# Designing a nanobody against an RloB family protein

The target is an RloB family protein from Bacteroidaceae, possibly just one domain of it.

Target sequence: MNSANRLALVQKAINIKEQERQRGRTYNQNWVVFDKDDFPENDFNSAILSARQNGFEVAYSNQAFEFWFLLHFNLYQGALHRSRYEKMLSTLLGFAYTKKSGVSSKMFNALFLKQEQAINHAKTIMKQFDGNNPAQQESSTTVYRLVEELNNFL

Starting nanobody: QVQLVESGGGLVQPGGSLRLSCAASGITFSNKSVGWYRQAPGKQRELVARSPSDGTTEYADSVKGRFTISRDNDKSTVYLQMNSLKPEDTAVYYCNIITYYGKVLLLLSSWGQGTQVTVSS

Computed backbone of the complex, before any changes:
Amino acid sequence: MNSANRLALVQKAINIKEQERQRGRTYNQNWVVFDKDDFPENDFNSAILSARQNGFEVAYSNQAFEFWFLLHFNLYQGALHRSRYEKMLSTLLGFAYTKKSGVSSKMFNALFLKQEQAINHAKTIMKQFDGNNPAQQESSTTVYRLVEELNNFL
Amino acid sequence: QVQLVESGGGLVQPGGSLRLSCAASGITFSNKSVGWYRQAPGKQRELVARSPSDGTTEYADSVKGRFTISRDNDKSTVYLQMNSLKPEDTAVYYCNIITYYGKVLLLLSSWGQGTQVTVSS
């Protein structure tokens, strides 16, 4: 794996934001969203820092975005390897989930009433970490902050 | 600067109707997700209706059958037709636009200043 992959995504986001600014477009909320996956710890952590230094909020998931979906159903404290996520999620949903299938209307309906629970689970997990080394904070997600910003303008 | 300006709010009796408008400047709505949120005093802001660029619409359960979102991409304007208004619909209504760059998972969002809707029983 290329060790600069998360950092490369942030560089592209910085470039796009600058192109928008040059066209006279600035925005109230600027977010980058990415996963740890198998990328090196220093790439993941450096990407988060670089994004924040360039005026972005970061919605990250360690190890993958599907952990956010899992939190709709249960509190999962401790490390879960992302290889388990699709099978676990399919079991909890009662139908097959794959990363390629994305979010179907069936999945949206299954998750819709559980969003507040997911936010609370993610917050509970994040309280157990001091925030200094996101790459070591397995399993965790800050996607709840993006969801809160979209639901909660104050 | 992306600017969103809401209008059409006001005071209305229960059972009445209002049509909110949100005009965007500095951006077009094509390939964007646009929507309406509301915030009552002392409450969290909530989604009311959303119009993704794929032609679908999404509504909060509390407004289904009463509210209709529509968009005019050529005028960069989104509308919320609100019928059968109830006192619980009283809130500041905010327009929102979200731009996605999916290859880099970049989300850019802008909000209007809001327009007050008051339904007086």

The site centres on a target strand, N28 to V33. Beside it lie a loop carrying R25 and Y27, a helix carrying A13, I16 and E20, and a C-terminal stretch including L146, L150 and F153. The binder's CDR3 runs along the strand, pairing backbone to backbone through L105, L107 and S109.

All structures and outcomes here are model predictions, not measurements. Residues are numbered sequentially along each chain, not by an antibody scheme. Mutations are always in the binder, and each trial is built on and compared with the best design so far.

## Trial 1

Q: Would K32F+L105P+L108G make the binder better?

A: Probably not; it looks worse, and no reliable pose emerges. K32 in CDR1 has no steady contact, but L105 pairs with target V33 and L108 rests on target Y27 and N30. Proline lacks a backbone NH and glycine lacks a side chain, so either could undermine CDR3, though their effects cannot be separated. The starting design stays.

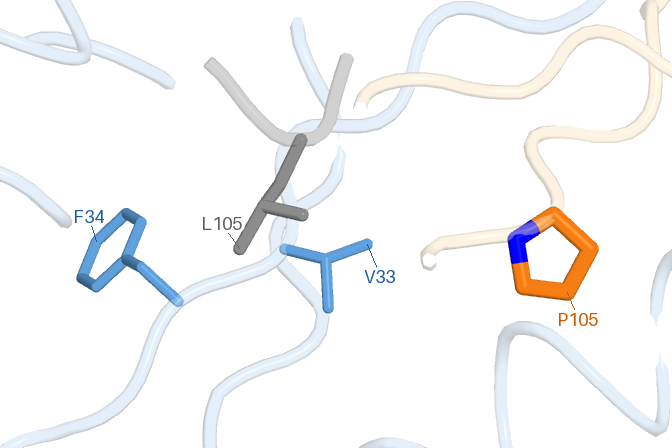
L105P near target V33 and F34, overlaid on the earlier pose, with the old side chain gray, the new one orange and target residues blue. Each close-up shows one of several predicted models, with close polar atoms joined by dashes; the description keeps to bonds found in a majority of the models.

## Trial 2

Q: What is the expected binding outcome of T99R?

A: Probably unchanged binding. Threonine at this CDR3 position only grazes target Y27, and arginine does the same. The longer, positive side chain apparently finds no new partner, and T99 is kept.

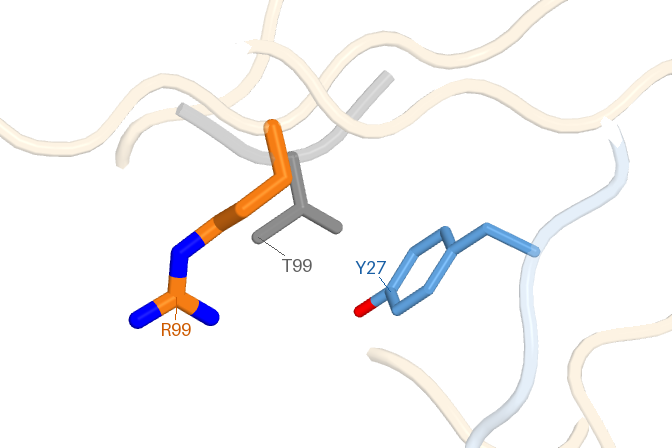
T99R beside target Y27.

## Trial 3

Q: Does L108V+S109P+S110F bind more tightly or more loosely than the best design so far?

A: More loosely, by prediction, with no dependable pose. In the parent, L108 lies against target Y27 and N30, S109 pairs with the backbone of target N28 and Q29, and S110 only brushes the target. Proline could interrupt that pairing, but the shorter valine or bulky phenylalanine may also contribute. None is kept.

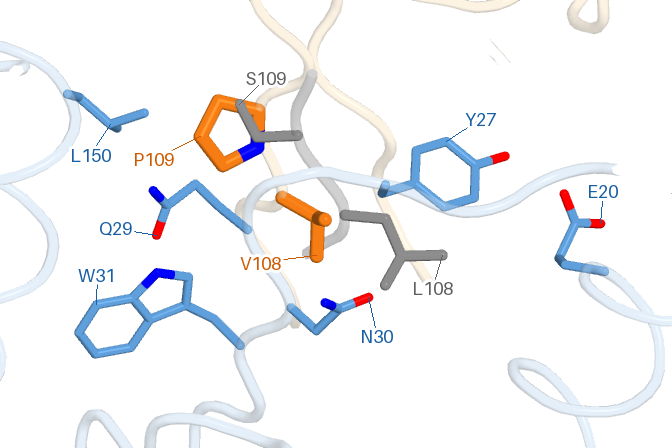
S109P and L108V overlaid on the earlier pose, near target Y27, Q29, N30 and W31.

## Trial 4

Q: After L107P, how well does this binder bind?

A: Probably less well than before. L107 sits midway along the paired CDR3 segment, bonding to the backbone of target W31 and packing against target W31 and L146. With proline, the model cannot place the binder with confidence, plausibly because the ring removes a hydrogen-bond donor and distorts the strand. L107 stays.

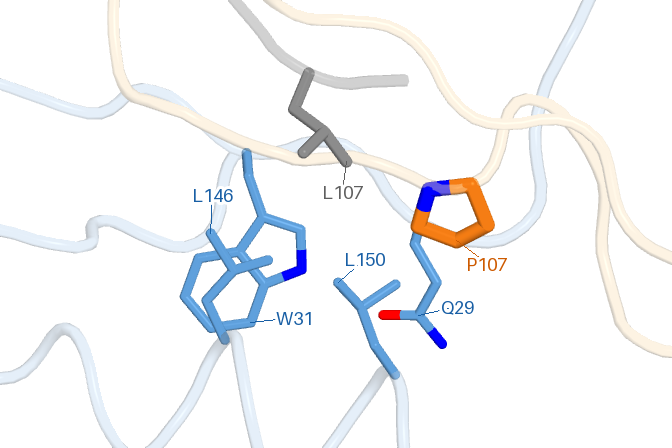
L107P overlaid on the earlier pose, near target Q29, W31, L146 and L150.

## Trial 5

Q: How would you describe the impact of L105F on binding?

A: Positive, most likely. Leucine's only steady contact is its backbone bond to target V33. Phenylalanine keeps that bond and adds packing against L9, K12, A13 and I16 on the target helix. The larger ring seems to cover a mostly nonpolar surface that leucine leaves unused, outweighing the loss of binder S109's packing on target Q29. L105F is carried forward.

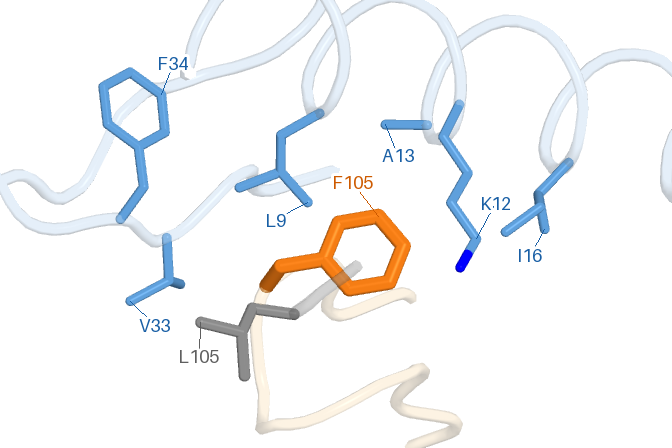
L105F with target L9, K12, A13, I16 and V33.

## Trial 6

Q: Would S109T make the binder better?

A: Probably, yes. Both residues pair with the backbone of target N28 and Q29. Serine also hydrogen-bonds to Q29, while threonine directs its additional bond to that residue's backbone. Threonine's branched side chain favors extended strands, which may explain the gain even though binder Q44 loses its contact with target N152 and binder W111 its bond to target Q29. S109T joins L105F.

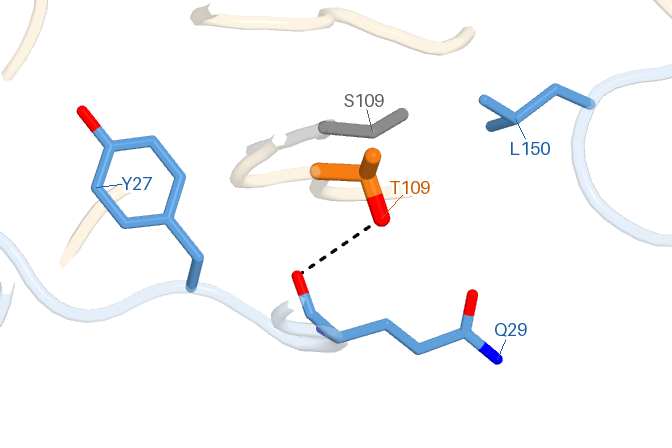
S109T near target Y27, Q29 and L150.

## Trial 7

Q: What is the expected binding outcome of G26K?

A: Probably unchanged binding. G26 in CDR1 hardly reaches target R25. Lysine bonds to R25 through its own backbone, so its charged tip gains no partner. Binder T109 also picks up a bond to target Q29, but the additions bring no clear benefit, and G26 stays.

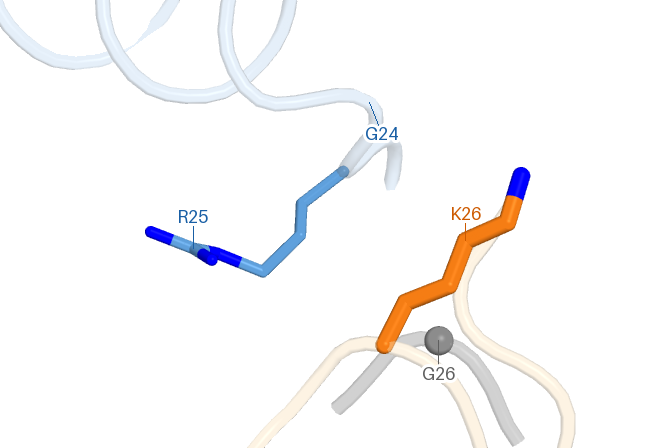
G26K beside target G24 and R25.

## Trial 8

Q: With F105 and T109 in place, does L107P tighten or loosen binding?

A: It is predicted to loosen binding greatly. Leucine still pairs with target W31 and packs on target W31 and L146, whereas the proline variant again has no reliable pose. The gains on either side apparently cannot compensate for a disrupted middle of the strand. L107 is retained.

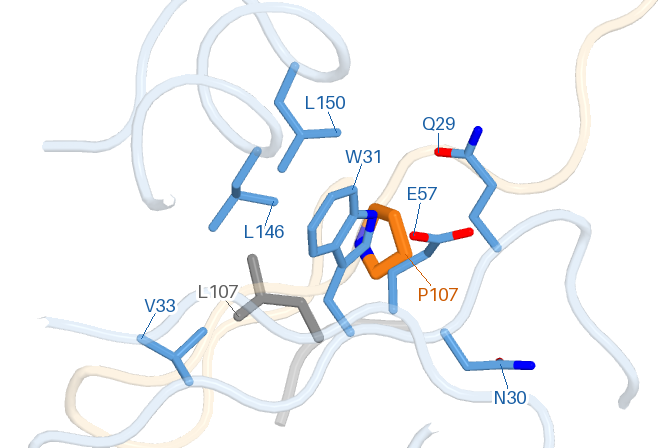
L107P overlaid on the earlier pose, with target residues including W31, V33, L146 and L150.

## Trial 9

Q: After R50H, how well does this binder bind?

A: Probably less well than before. R50 in CDR2 lightly touches target N152, and the shorter histidine makes no steady contact. Elsewhere, binder I98 loses its packing on target L150 while binder W111 gains target F153. Arginine may help position the binder against the target's C-terminus, but its faint contact does not fully explain the decline. R50 stays.

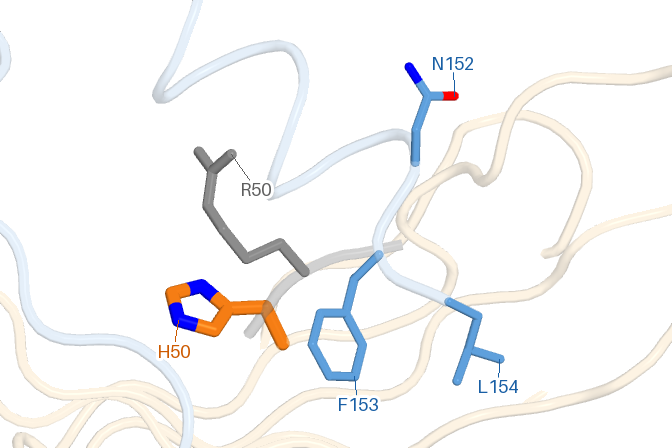
R50H near target N152, F153 and L154.

## Trial 10

Q: How would you describe the impact of F105P+L108G+T109S on binding?

A: Strongly negative, most likely, and the pose becomes uncertain. The mutations remove the ring lying on the target helix, strip the side chain covering target Y27 and N30, and reverse the threonine substitution beside target Q29. Each could weaken the paired segment, so no single one can take the blame. All are discarded.

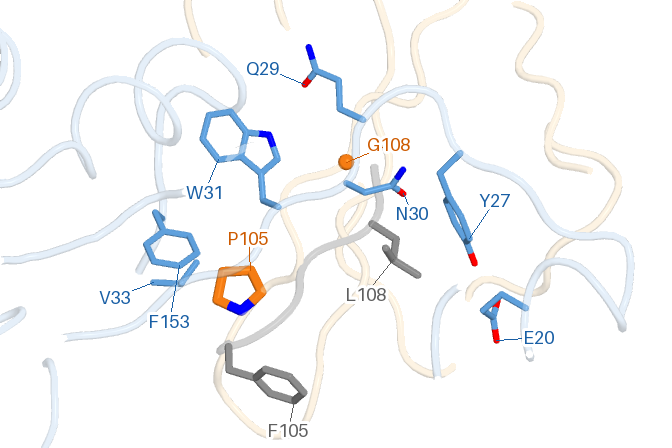
F105P and L108G overlaid on the earlier pose, with target residues including Y27, N30 and V33.

## Trial 11

Q: Would I98F make the binder better?

A: Probably not; it looks unchanged. Both side chains at this CDR3 position pack on target L150, but the pose shifts with phenylalanine. Binder K103 gains contacts with target V33, and binder V104 with target A13. Meanwhile, binder V2 loses target T26 and Y27, and binder F105 loses target L9. The exchange seems to balance out, and I98 stays.

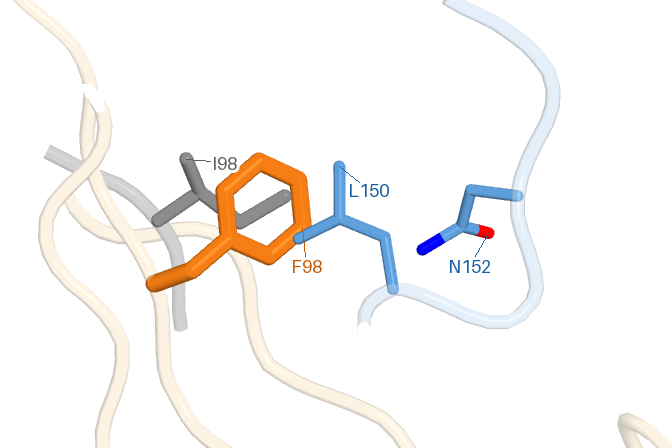
I98F near target L150 and N152.

## Trial 12

Q: What is the expected binding outcome of T99D?

A: Probably much diminished binding. In the best design so far, T99 both hydrogen-bonds to and packs against target Y27. Aspartate leaves no trustworthy pose. Since arginine is tolerated in trial 2, albeit in the starting design, the trouble may be negative charge near target E20 more than the loss of threonine. T99 is kept.

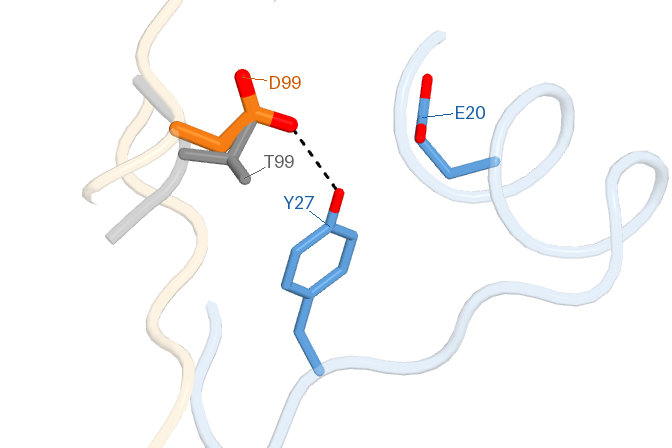
T99D near target E20 and Y27.

## Trial 13

Q: Does T56S+E58N+V104I bind more tightly or more loosely?

A: Much more tightly, according to the model. In CDR2, position 56 has no steady contact before or after, and E58N gives up a contact with target F108. In CDR3, V104 only skims target V33, whereas isoleucine packs against target F65 and L154. Binder V2, T109 and W111 also gain contacts with target T26, N30 and Q29, respectively.

The added hydrophobic packing is a plausible explanation, but V104I is never tested alone, so the credit belongs to the set. All three are carried forward.

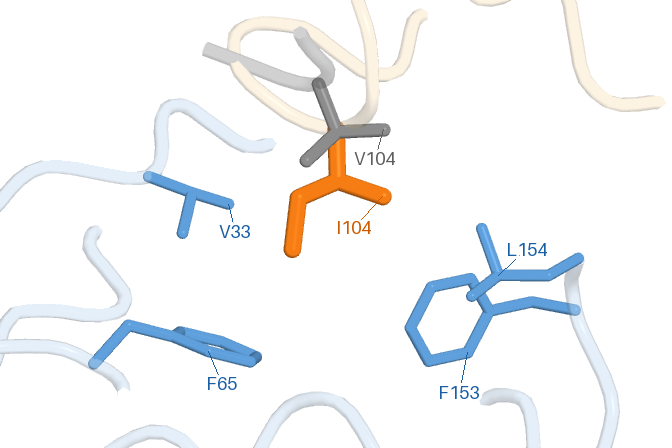
V104I with target V33, F65, F153 and L154.

## Trial 14

Q: After I98F in this updated design, how well does the binder bind?

A: Probably far less well than before. I98 now packs on both target L150 and F153, while phenylalanine keeps only L150. The pose shifts, and binder V2 loses target T26 and Y27, despite new contacts from binder Y37 and K103. The ring displaces the binder here as in trial 11, but perhaps there is now a better fit to lose. I98 remains.

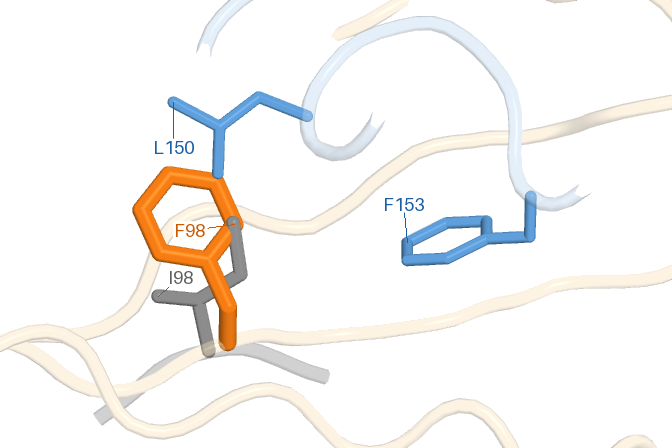
I98F beside target L150 and F153.

## Trial 15

Q: How would you describe the impact of K32Y on binding?

A: Very negative, most likely. K32 has no steady target contact. Tyrosine hydrogen-bonds to target E20 and R25, but the binder adopts a different pose. Those bonds may come at the expense of a better overall arrangement, so new contacts alone are a poor guide. K32 stays.

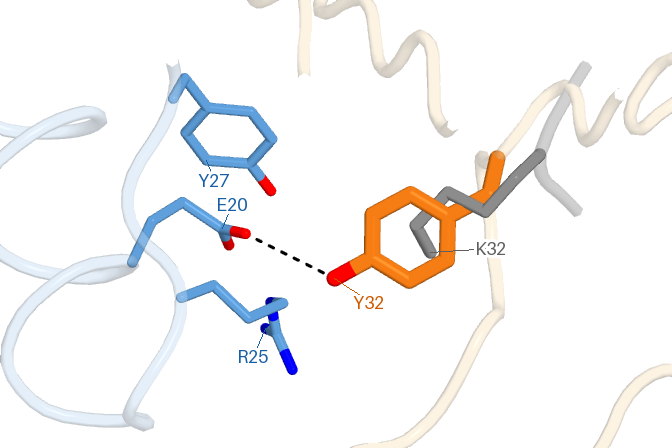
K32Y near target E20, R25 and Y27.

## Trial 16

Q: Would G26K make the current design better?

A: Probably not; it looks worse. Glycine grazes target G24 and R25, and lysine again makes a backbone bond to R25. Binder R45 gains a bond to target E149, but binder V2, L108 and T109 lose contacts with target T26, E20 and N30, respectively. The V2 and T109 contacts date from trial 13, which may explain why a previously neutral mutation now has a cost. G26 is kept.

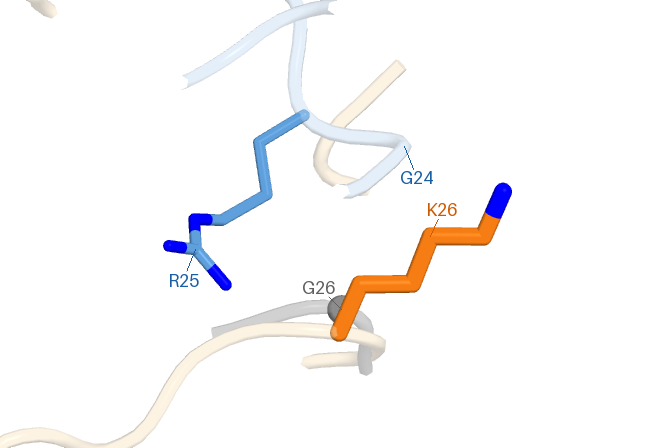
G26K beside target G24 and R25, with the old binder overlaid on the new pose.

## Trial 17

Q: What is the expected binding outcome of F105N?

A: Probably greatly diminished binding. Phenylalanine packs on target L9, K12, A13 and V32. Asparagine keeps the backbone bond to target V33 and touches that residue, but leaves the helix uncovered. The pose shifts, with binder R45 gaining contacts while binder I98 loses target L150. Together with trial 5, this suggests that the position rewards a large nonpolar side chain. F105 stays.

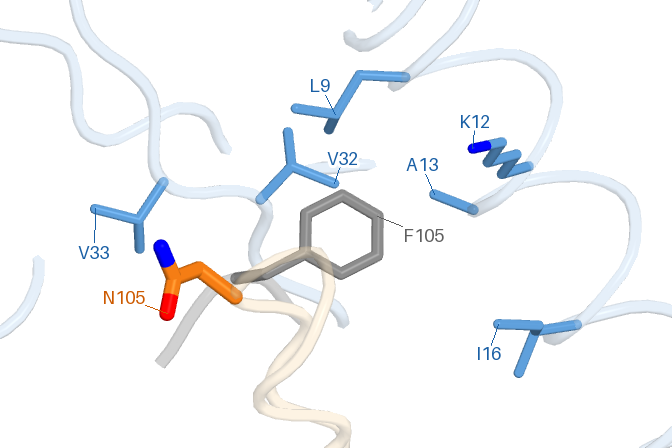
F105N with target L9, K12, A13, I16, V32 and V33.

## What this target wants from a binder

The best design overall comes from trial 13 and carries T56S+E58N+V104I+L105F+S109T. It is predicted to bind far better than the start, with a confidently modelled interface.

Final sequence: QVQLVESGGGLVQPGGSLRLSCAASGITFSNKSVGWYRQAPGKQRELVARSPSDGSTNYADSVKGRFTISRDNDKSTVYLQMNSLKPEDTAVYYCNIITYYGKIFLLLTSWGQGTQVTVSS

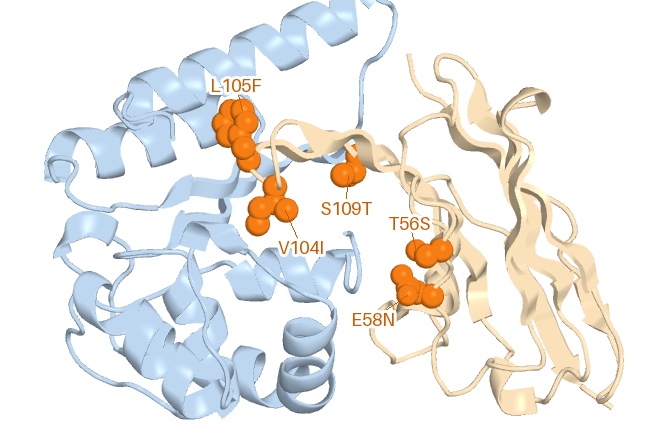
The whole final complex, with the target pale blue, the binder pale orange and side chains that differ from the start as orange spheres.

The predictions favor an unbroken CDR3 strand whose positions 105, 107 and 109 pair with the target backbone between N28 and V33. Aromatic F105 suits the target helix, and branched, polar T109 suits the strand beside target Q29. The modelled interface also has nonpolar side chains between and beside them: I104 against target F65 and L154, L106 against target A13, I16 and F56, and L108 against target Y27 and N30.

Around this core, the favored design keeps I98 on target L150 and F153, T99 at target Y27, and R50 against target F153. Binder Y100, Y101, W111 and the N-terminal residues add contacts that these trials do not test directly.

The predictions argue against proline in the paired strand, a small polar residue at 105, aspartate at 99, histidine at 50 and tyrosine at 32. Phenylalanine at 98 and lysine at 26 are neutral at best, and both become costly once the surrounding fit improves.